# Nanobody variants against a DUF448 domain-containing protein

An aspartate was the most distinctive residue of this site, held by a cluster of hydrogen bonds from the second binding loop (CDR2) of a nanobody. It belonged to the target, a DUF448 domain-containing protein from Solirubrobacterales. All structures, and all verdicts on whether a mutation strengthened, weakened or preserved binding, were computed rather than measured.

Target sequence: MVVVARSPIRTCVGCRSTHPQNQLVRLAAHEGHVVPDPARALPGRGAYVCGAACLEQAVKRRALPRAFRQKVAIPVDLVESIG

Starting nanobody sequence: EVQLLESGGGEVQPGGSLRLSCAASGFTSSSYIMSWYRQAPGKQREWVSTILSGGTTFYAESVKGRFTISRDNAKNTLYLQMSSLRAEDTAVYYCATNGVRSPGSGLGRNEAYWGQGTLVTVKP

This is the structural model for those sequences.
């Protein structure tokens, strides 16, 4: 029998509420840019958002550079891409 | 039902080129994040490239300058143009989509949907 672990609990960096990881969009830093990582396949530190509105909130709060511990650029079409 | 069908794989000599296709159905792929991944025998699946809905592209360092991700919105099809192929590019290549947020669509929130893959073999 495969033991199915519960989805890890993560905090949305936009609204700061906690959710199971599978209810959030993972973001990663790649070459100084925020890249969406919905398959959770990119290495490194992740940041999580509920969706587009929370991503906008995280940008306003400057939460992404803090979460990634580096400067990051936000692709102009990232918000629309995550919905 | 969301489906992704990869094609275009085959055998190629080092330095050669291939163009992979991923035909999407059941959703409008241009509205989503679309990605290519690959898995070599005995290795973990690794990310290759991503295209955002507005056309912004990203590439893994190992393929940057050699691979180009693109799509044809009229055909609902994702492409990976591969050139200057090397033995280490040998892998099964998968396309994937995520970010469908519609309740009841059969897609989980932020879960990736995968095709069955297409094999690329670069001869030594």

Residues are numbered sequentially along each chain, not by an antibody scheme. In the starting model, the binder's Gly54, Gly55 and Thr56 bonded to that aspartate, target Asp77, with binder Leu52 and Phe58 making nonpolar contacts nearby. CDR1, CDR3 and several framework residues also met the target. Each design was compared with the current lead, initially the starting sequence, and every mutation was in the binder.

## Design 1: Ile33→Val

Ile33, in CDR1, rested against target Pro36 and Ser81. Shortening it to valine left predicted binding unchanged, and the mutation was not carried forward. Valine reached the same partners, suggesting that isoleucine's extra carbon added little.

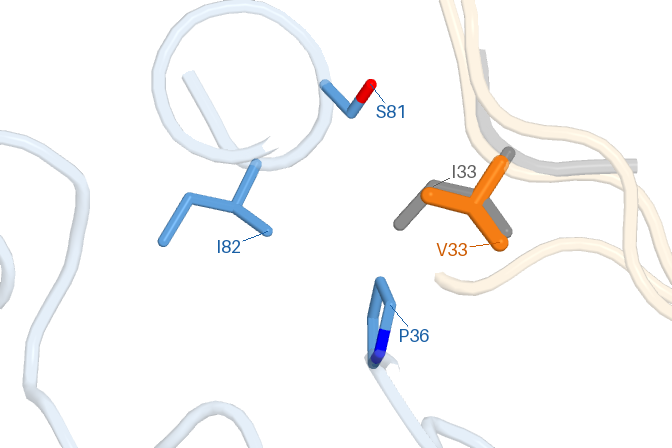
Ile33→Val beside target Pro36, Ser81 and Ile82, with the old side chain gray, the new one orange and target residues blue. Throughout, dashed lines are the polar contacts of just the one model drawn; the text counts only contacts that most of the models share.

## Design 2: Leu52→Gln and Gly55→Arg

In CDR2, Leu52 lay among target Pro36, Pro75, Asp77, Leu78 and Ser81, while the Gly55 backbone bonded to Asp77. The design with glutamine and arginine in their places ranked far lower and was dropped.

It could not be placed reliably on the target. Glutamine may have been too polar for a largely hydrophobic patch, or arginine may have distorted the glycine-rich turn, but their effects were not separated.

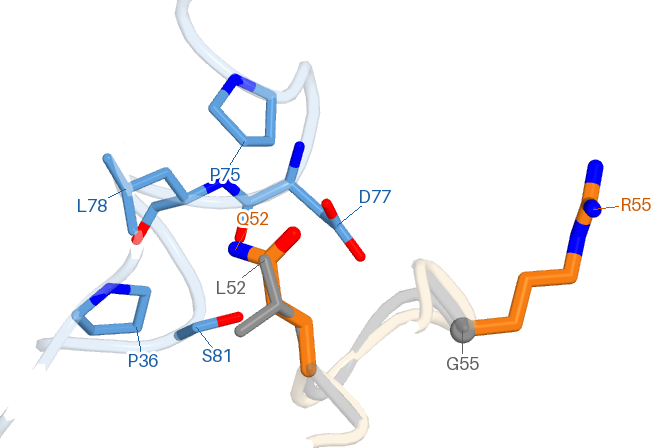
Leu52→Gln and Gly55→Arg overlaid on the earlier pose, with target Pro36, Pro75, Asp77, Leu78 and Ser81.

## Design 3: Leu52→Met

Methionine replaced Leu52 in the same patch, between the target's prolines, Leu78 and Ser81. This was predicted to be harmful, so leucine stayed. Methionine lost the contact with Ser81 and retained the others. Its flexible, unbranched chain probably filled the space less well, although it was also hydrophobic.

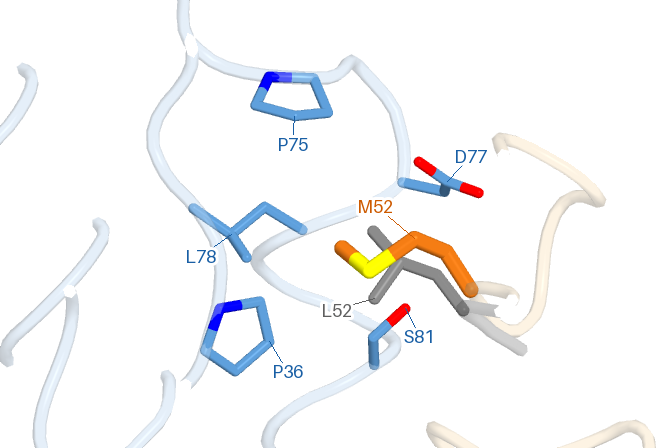
Leu52→Met among target Pro36, Pro75, Asp77, Leu78 and Ser81.

## Design 4: Ser53→Val

Ser53, in CDR2, hydrogen-bonded to Glu80 and Ser81 on a target helix. With valine there, predicted binding improved, and this design became the current lead.

Valine leaned against both helix residues and preserved the backbone bond to Ser81. A hydroxyl must shed water to bond across an interface, so its net contribution can be small. A snug nonpolar contact was plausibly worth more here.

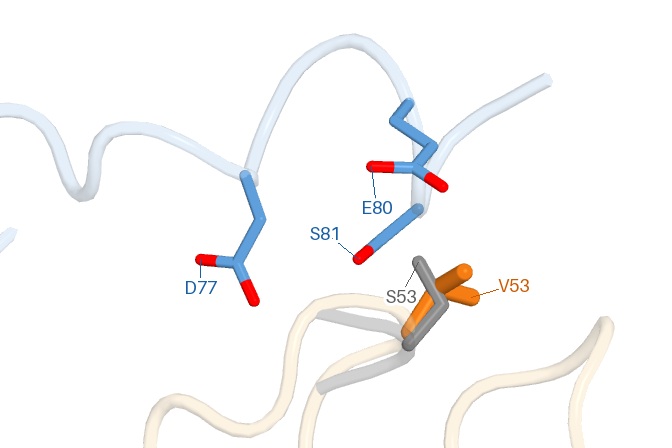
Ser53→Val next to target Asp77, Glu80 and Ser81.

## Design 5: Leu52→Phe

Leu52, nestled against target Pro36, Pro75 and Leu78, was changed to phenylalanine. The design underperformed badly in silico and was set aside. No dependable binding arrangement emerged. The rigid ring was probably too bulky, which, together with the methionine result, suggested a patch sensitive to shape.

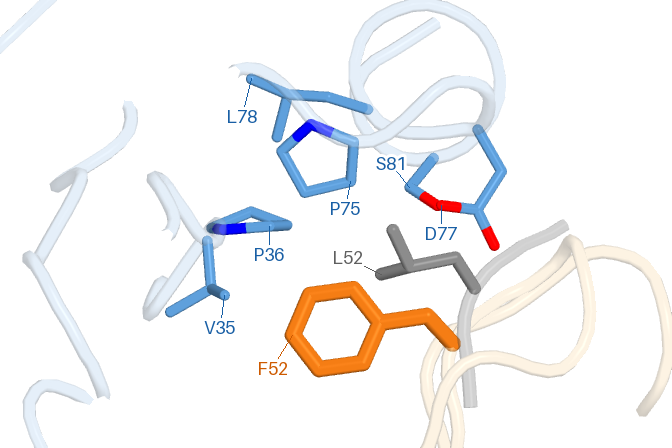
Leu52→Phe with target Val35, Pro36, Pro75, Asp77, Leu78 and Ser81.

## Design 6: Ile33→Val and Asn110→Trp

Valine replaced Ile33 beside target Pro36 and Ser81. Tryptophan replaced Asn110 of CDR3, which had touched target Leu24 and Val25 and bonded to the Leu24 backbone. The pair was superior by the score, and both mutations entered the current lead.

The nanobody shifted, leaving Val33 touching only Pro36 and laying Trp110 against target Pro38 and Ala39. In the framework, Tyr37 traded target Ala41 for a hydrogen bond to His30, and Trp47 traded target Leu42 for Glu31. Binder Leu52 drew away from Pro36. Since Ile33→Val alone had been neutral, tryptophan's broad surface was the likelier source of the gain.

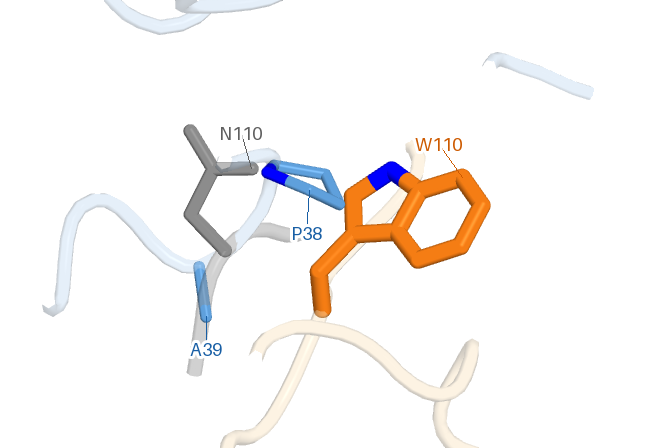
Asn110→Trp near target Pro38 and Ala39, with the old binder overlaid on the new pose.

## Design 7: Val100→Ile and Gly104→Ser

Neither Val100 nor Gly104, both in CDR3, made lasting contact with the target. Changing them to isoleucine and serine greatly reduced predicted binding, and neither mutation was kept.

The new residues had no consistent partners either, yet the pose moved, returning binder Tyr37 and Trp47 to target Ala41 and Leu42. The contacts did not explain so large a loss, though an altered loop shape was possible.

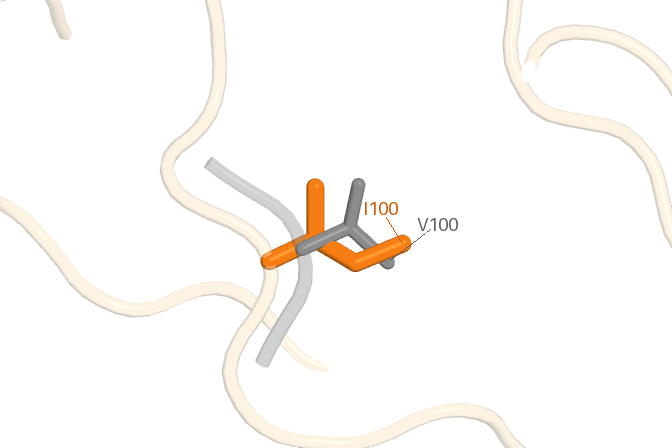
Val100→Ile, with the old binder overlaid on the new pose and no target residue near enough to draw.

## Design 8: Phe58→Arg

The ring of Phe58, in CDR2, lay against target His33 and Pro75. Arginine in its place was predicted to be very harmful and was rejected. The modelled complex was too uncertain to interpret, but a flexible, charged chain was presumably a poor substitute for a flat ring on that surface.

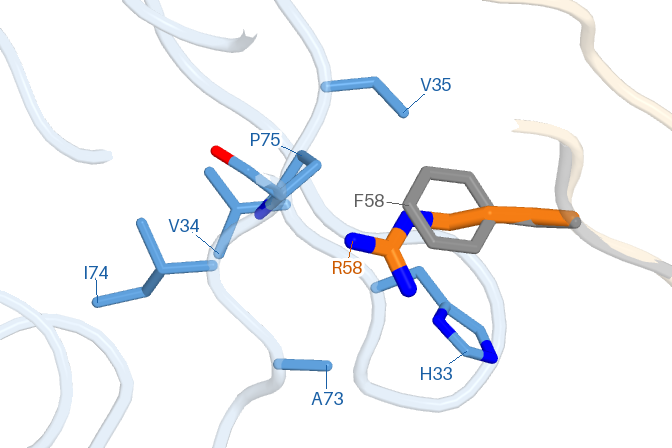
Phe58→Arg overlaid on the earlier pose, near target residues including His33, Val35 and Pro75.

## Design 9: Thr56→Val

Thr56 touched target Pro75 and bonded to Asp77 through both backbone and side chain. The valine design ranked far lower, so threonine remained.

No trustworthy pose was obtained. Valine has nearly the shape of threonine but carries a methyl in place of the hydroxyl, which pointed to the side-chain bond with Asp77 as the important loss. A partly buried carboxylate is costly to leave without a partner.

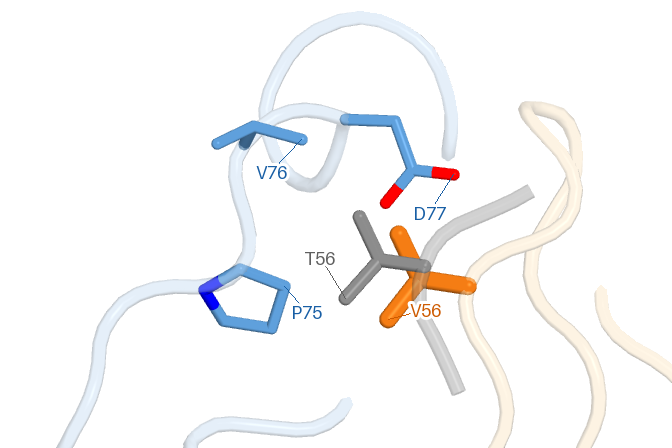
Thr56→Val beside target Pro75, Val76 and Asp77.

## Design 10: Val33→Ile and Val53→Thr

Val33 contacted target Pro36, and Val53 sat against target Glu80 and Ser81. With isoleucine at 33 and threonine at 53, the design was inferior by the score and was not retained.

Ile33 added contact with Ser81, and Thr53 hydrogen-bonded to Glu80 and Ser81, as serine had. The pose also shifted, taking binder Tyr37 away from target His30. The hydroxyl was the likelier cause, given the earlier tolerance at position 33, but this pair alone could not establish that.

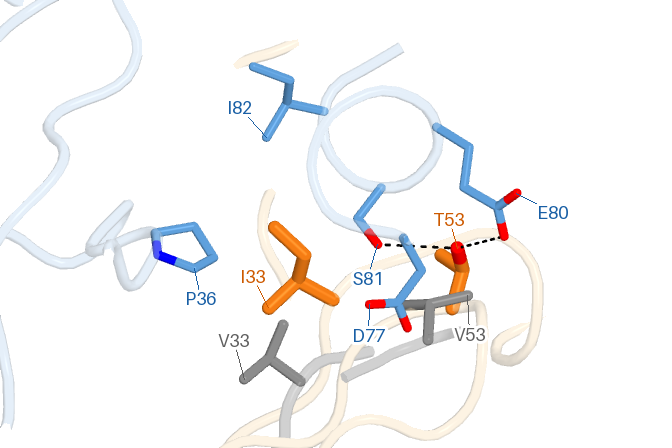
Val33→Ile and Val53→Thr with target Pro36, Asp77, Glu80, Ser81 and Ile82.

## Design 11: Val53→Thr

Val53, against target Glu80 and Ser81, was changed to threonine on its own. Predicted binding fell sharply, and the current lead stood.

The same hydrogen bonds formed, with a similar shift in pose. Position 53 thus seemed to prefer a methyl where position 56 preferred a hydroxyl. The contacts left it unclear why the loss had been smaller alongside Ile33.

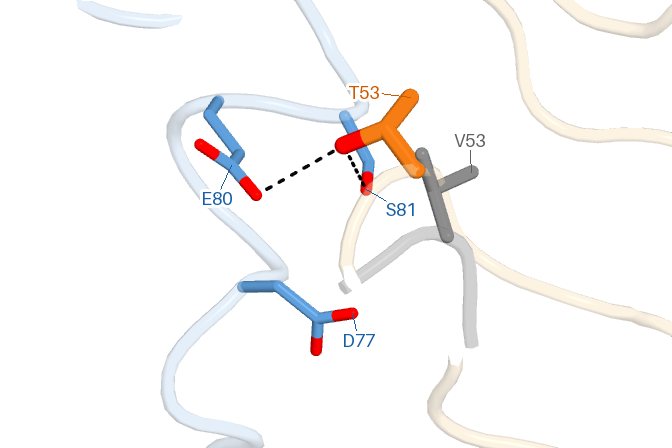
Val53→Thr facing target Asp77, Glu80 and Ser81.

## Design 12: Asn98→Phe

In the current lead, Asn98 of CDR3 hydrogen-bonded to target Asp37 and to the backbones of Pro36 and Ala39. Phenylalanine at this position was predicted to be helpful, and the design became the current lead.

The ring settled on target Pro38 and the nanobody moved again. Binder Tyr37 left target His30 for Ala39 and Ala41, and binder Val33 regained target Ser81. Aromatic rings pair well with proline, which may have outweighed the lost hydrogen bonds. The Tyr37 bond to His30 had also vanished in several lower-ranked designs, so its loss alone was no guide to the outcome.

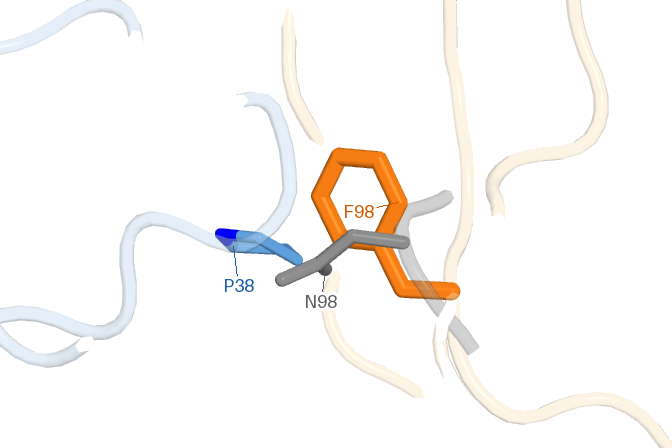
Asn98→Phe at target Pro38, with the old binder overlaid on the new pose.

## Design 13: Val33→Ile

Val33, now touching target Pro36 and Ser81, was lengthened to isoleucine. The mutation was predicted to be harmless but offered no advantage, so valine stayed. Ile33 had the same partners, while binder Phe98 gained target Ala39 and binder Trp110 lost target Gln23 and Cys50. Either branched side chain appeared adequate.

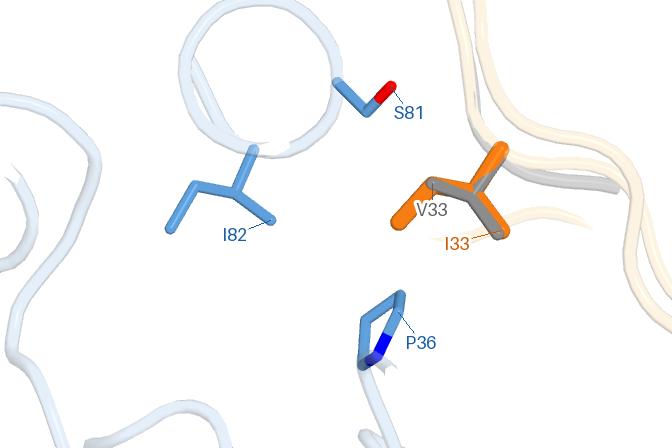
Val33→Ile beside target Pro36, Ser81 and Ile82.

## Design 14: Val53→Leu and Gly54→Asn

Val53 met target Glu80 and Ser81, and the Gly54 backbone bonded to target Asp77. The design carrying leucine and asparagine was far inferior by the score and was discarded.

Its position on the target could not be modelled with confidence. Leucine may have crowded the helix, or asparagine may have disturbed the turn around Asp77. Neither could be blamed individually.

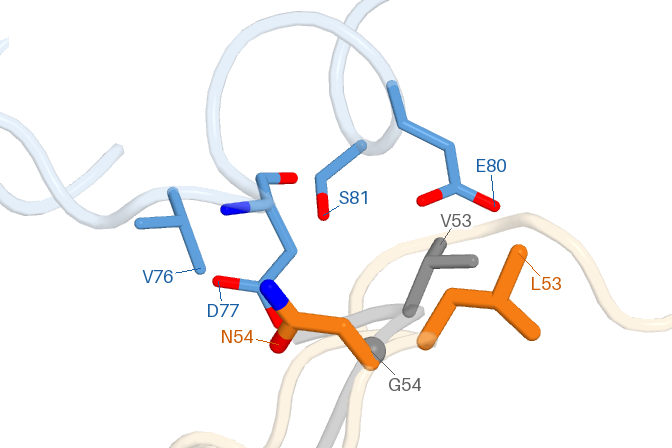
Val53→Leu and Gly54→Asn overlaid on the earlier pose, with target Val76, Asp77, Glu80 and Ser81.

## Design 15: Val53→Ser

Val53, still resting on target Glu80 and Ser81, was returned to serine. Predicted binding was reduced, and valine was kept.

Serine restored its hydrogen bonds to both residues. Farther away, binder Trp110 exchanged target Gln23, Leu24 and Cys50 for Pro38. The result mirrored Design 4, suggesting that the preference for a nonpolar contact at 53 had survived the changes in CDR3.

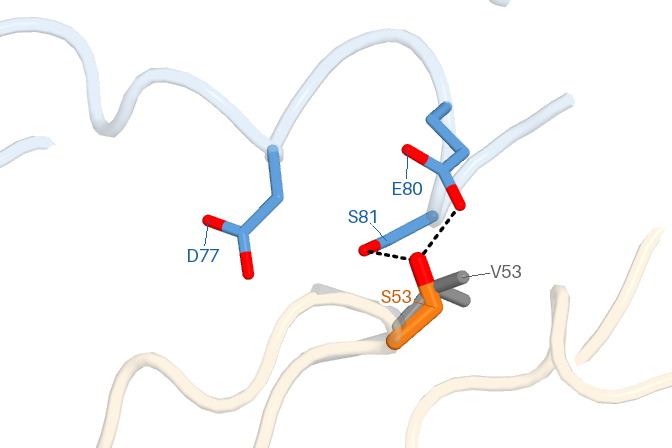
Val53→Ser next to target Asp77, Glu80 and Ser81.

## Design 16: Val53→Tyr

Tyrosine replaced Val53 at its contact with target Glu80 and Ser81. This design underperformed in silico and was not carried forward. Tyrosine kept both partners and the backbone bond to Ser81, so the contacts gave no clear reason. Its large ring may have fitted the helix surface less neatly than compact valine.

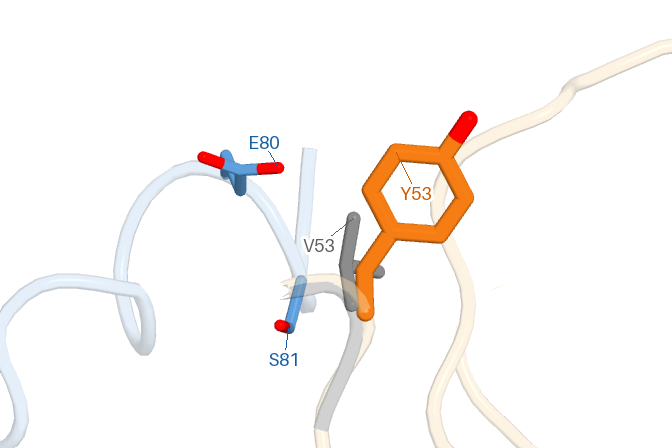
Val53→Tyr against target Glu80 and Ser81.

## Design 17: Trp110→Tyr and Glu111→His

In the current lead, Trp110 lay among target Gln23, Leu24, Val25 and Ile82. Its side chain bonded to the backbone of target Cys50, and its own backbone to that of target Asn22, a residue that binder Glu111 only grazed. With tyrosine and histidine substituted, predicted binding was essentially unchanged, and the current lead stood.

Tyr110 touched Leu24 and Val25 and bonded to the Cys50 and Ile82 backbones, while His111 found no regular partner. Another aromatic hydrogen-bond donor apparently served about as well, although neither mutation was tested alone.

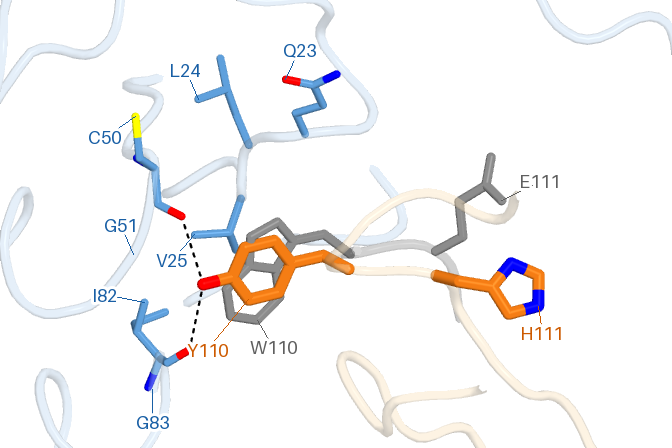
Trp110→Tyr and Glu111→His near target residues including Gln23, Leu24, Val25, Cys50 and Ile82.

## The overall best design

Design 12 was the overall best and ranked far higher than the start. It carried Ile33→Val, Ser53→Val, Asn98→Phe and Asn110→Trp, and its interface was predicted with confidence.

Final nanobody sequence: EVQLLESGGGEVQPGGSLRLSCAASGFTSSSYVMSWYRQAPGKQREWVSTILVGGTTFYAESVKGRFTISRDNAKNTLYLQMSSLRAEDTAVYYCATFGVRSPGSGLGRWEAYWGQGTLVTVKP

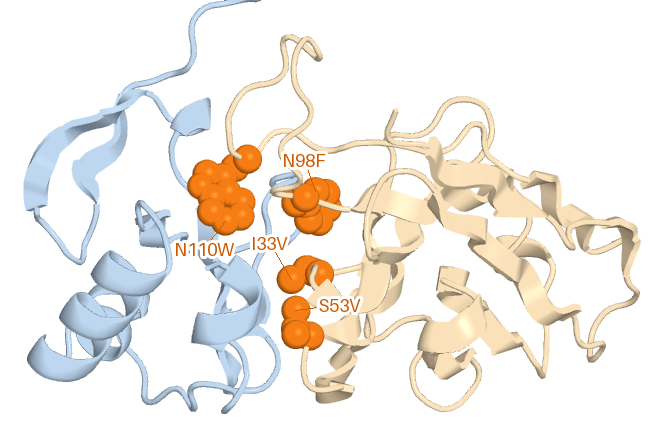
The whole final complex, with the target pale blue, the binder pale orange and side chains that differ from the start as orange spheres.

## What this target wants from a binder

The predictions favored a closely fitted CDR2. Gly54, Gly55 and Thr56 held target Asp77 through their backbones and the threonine hydroxyl. Leucine at 52 suited the patch around target Pro36, Pro75 and Leu78, and phenylalanine at 58 covered target His33, Val35 and Pro75. Position 53 did best with small, nonpolar valine, even though serine and threonine offered extra hydrogen bonds.

In CDR3, the predictions favored aromatic residues: phenylalanine at 98 against target Pro38, and tryptophan, or probably tyrosine, at 110 beside target Leu24 and Val25. Position 33 accepted valine or isoleucine. Framework Tyr37, Trp47 and Trp114 also lined the modelled interface but were never varied.

The predictions argued against methionine or a ring at 52, a hydroxyl-bearing side chain at 53, removing the hydroxyl at 56, and arginine at 58. Replacing Gly54, Gly55, Val100 or Gly104 also looked risky, though each was changed only as part of a pair.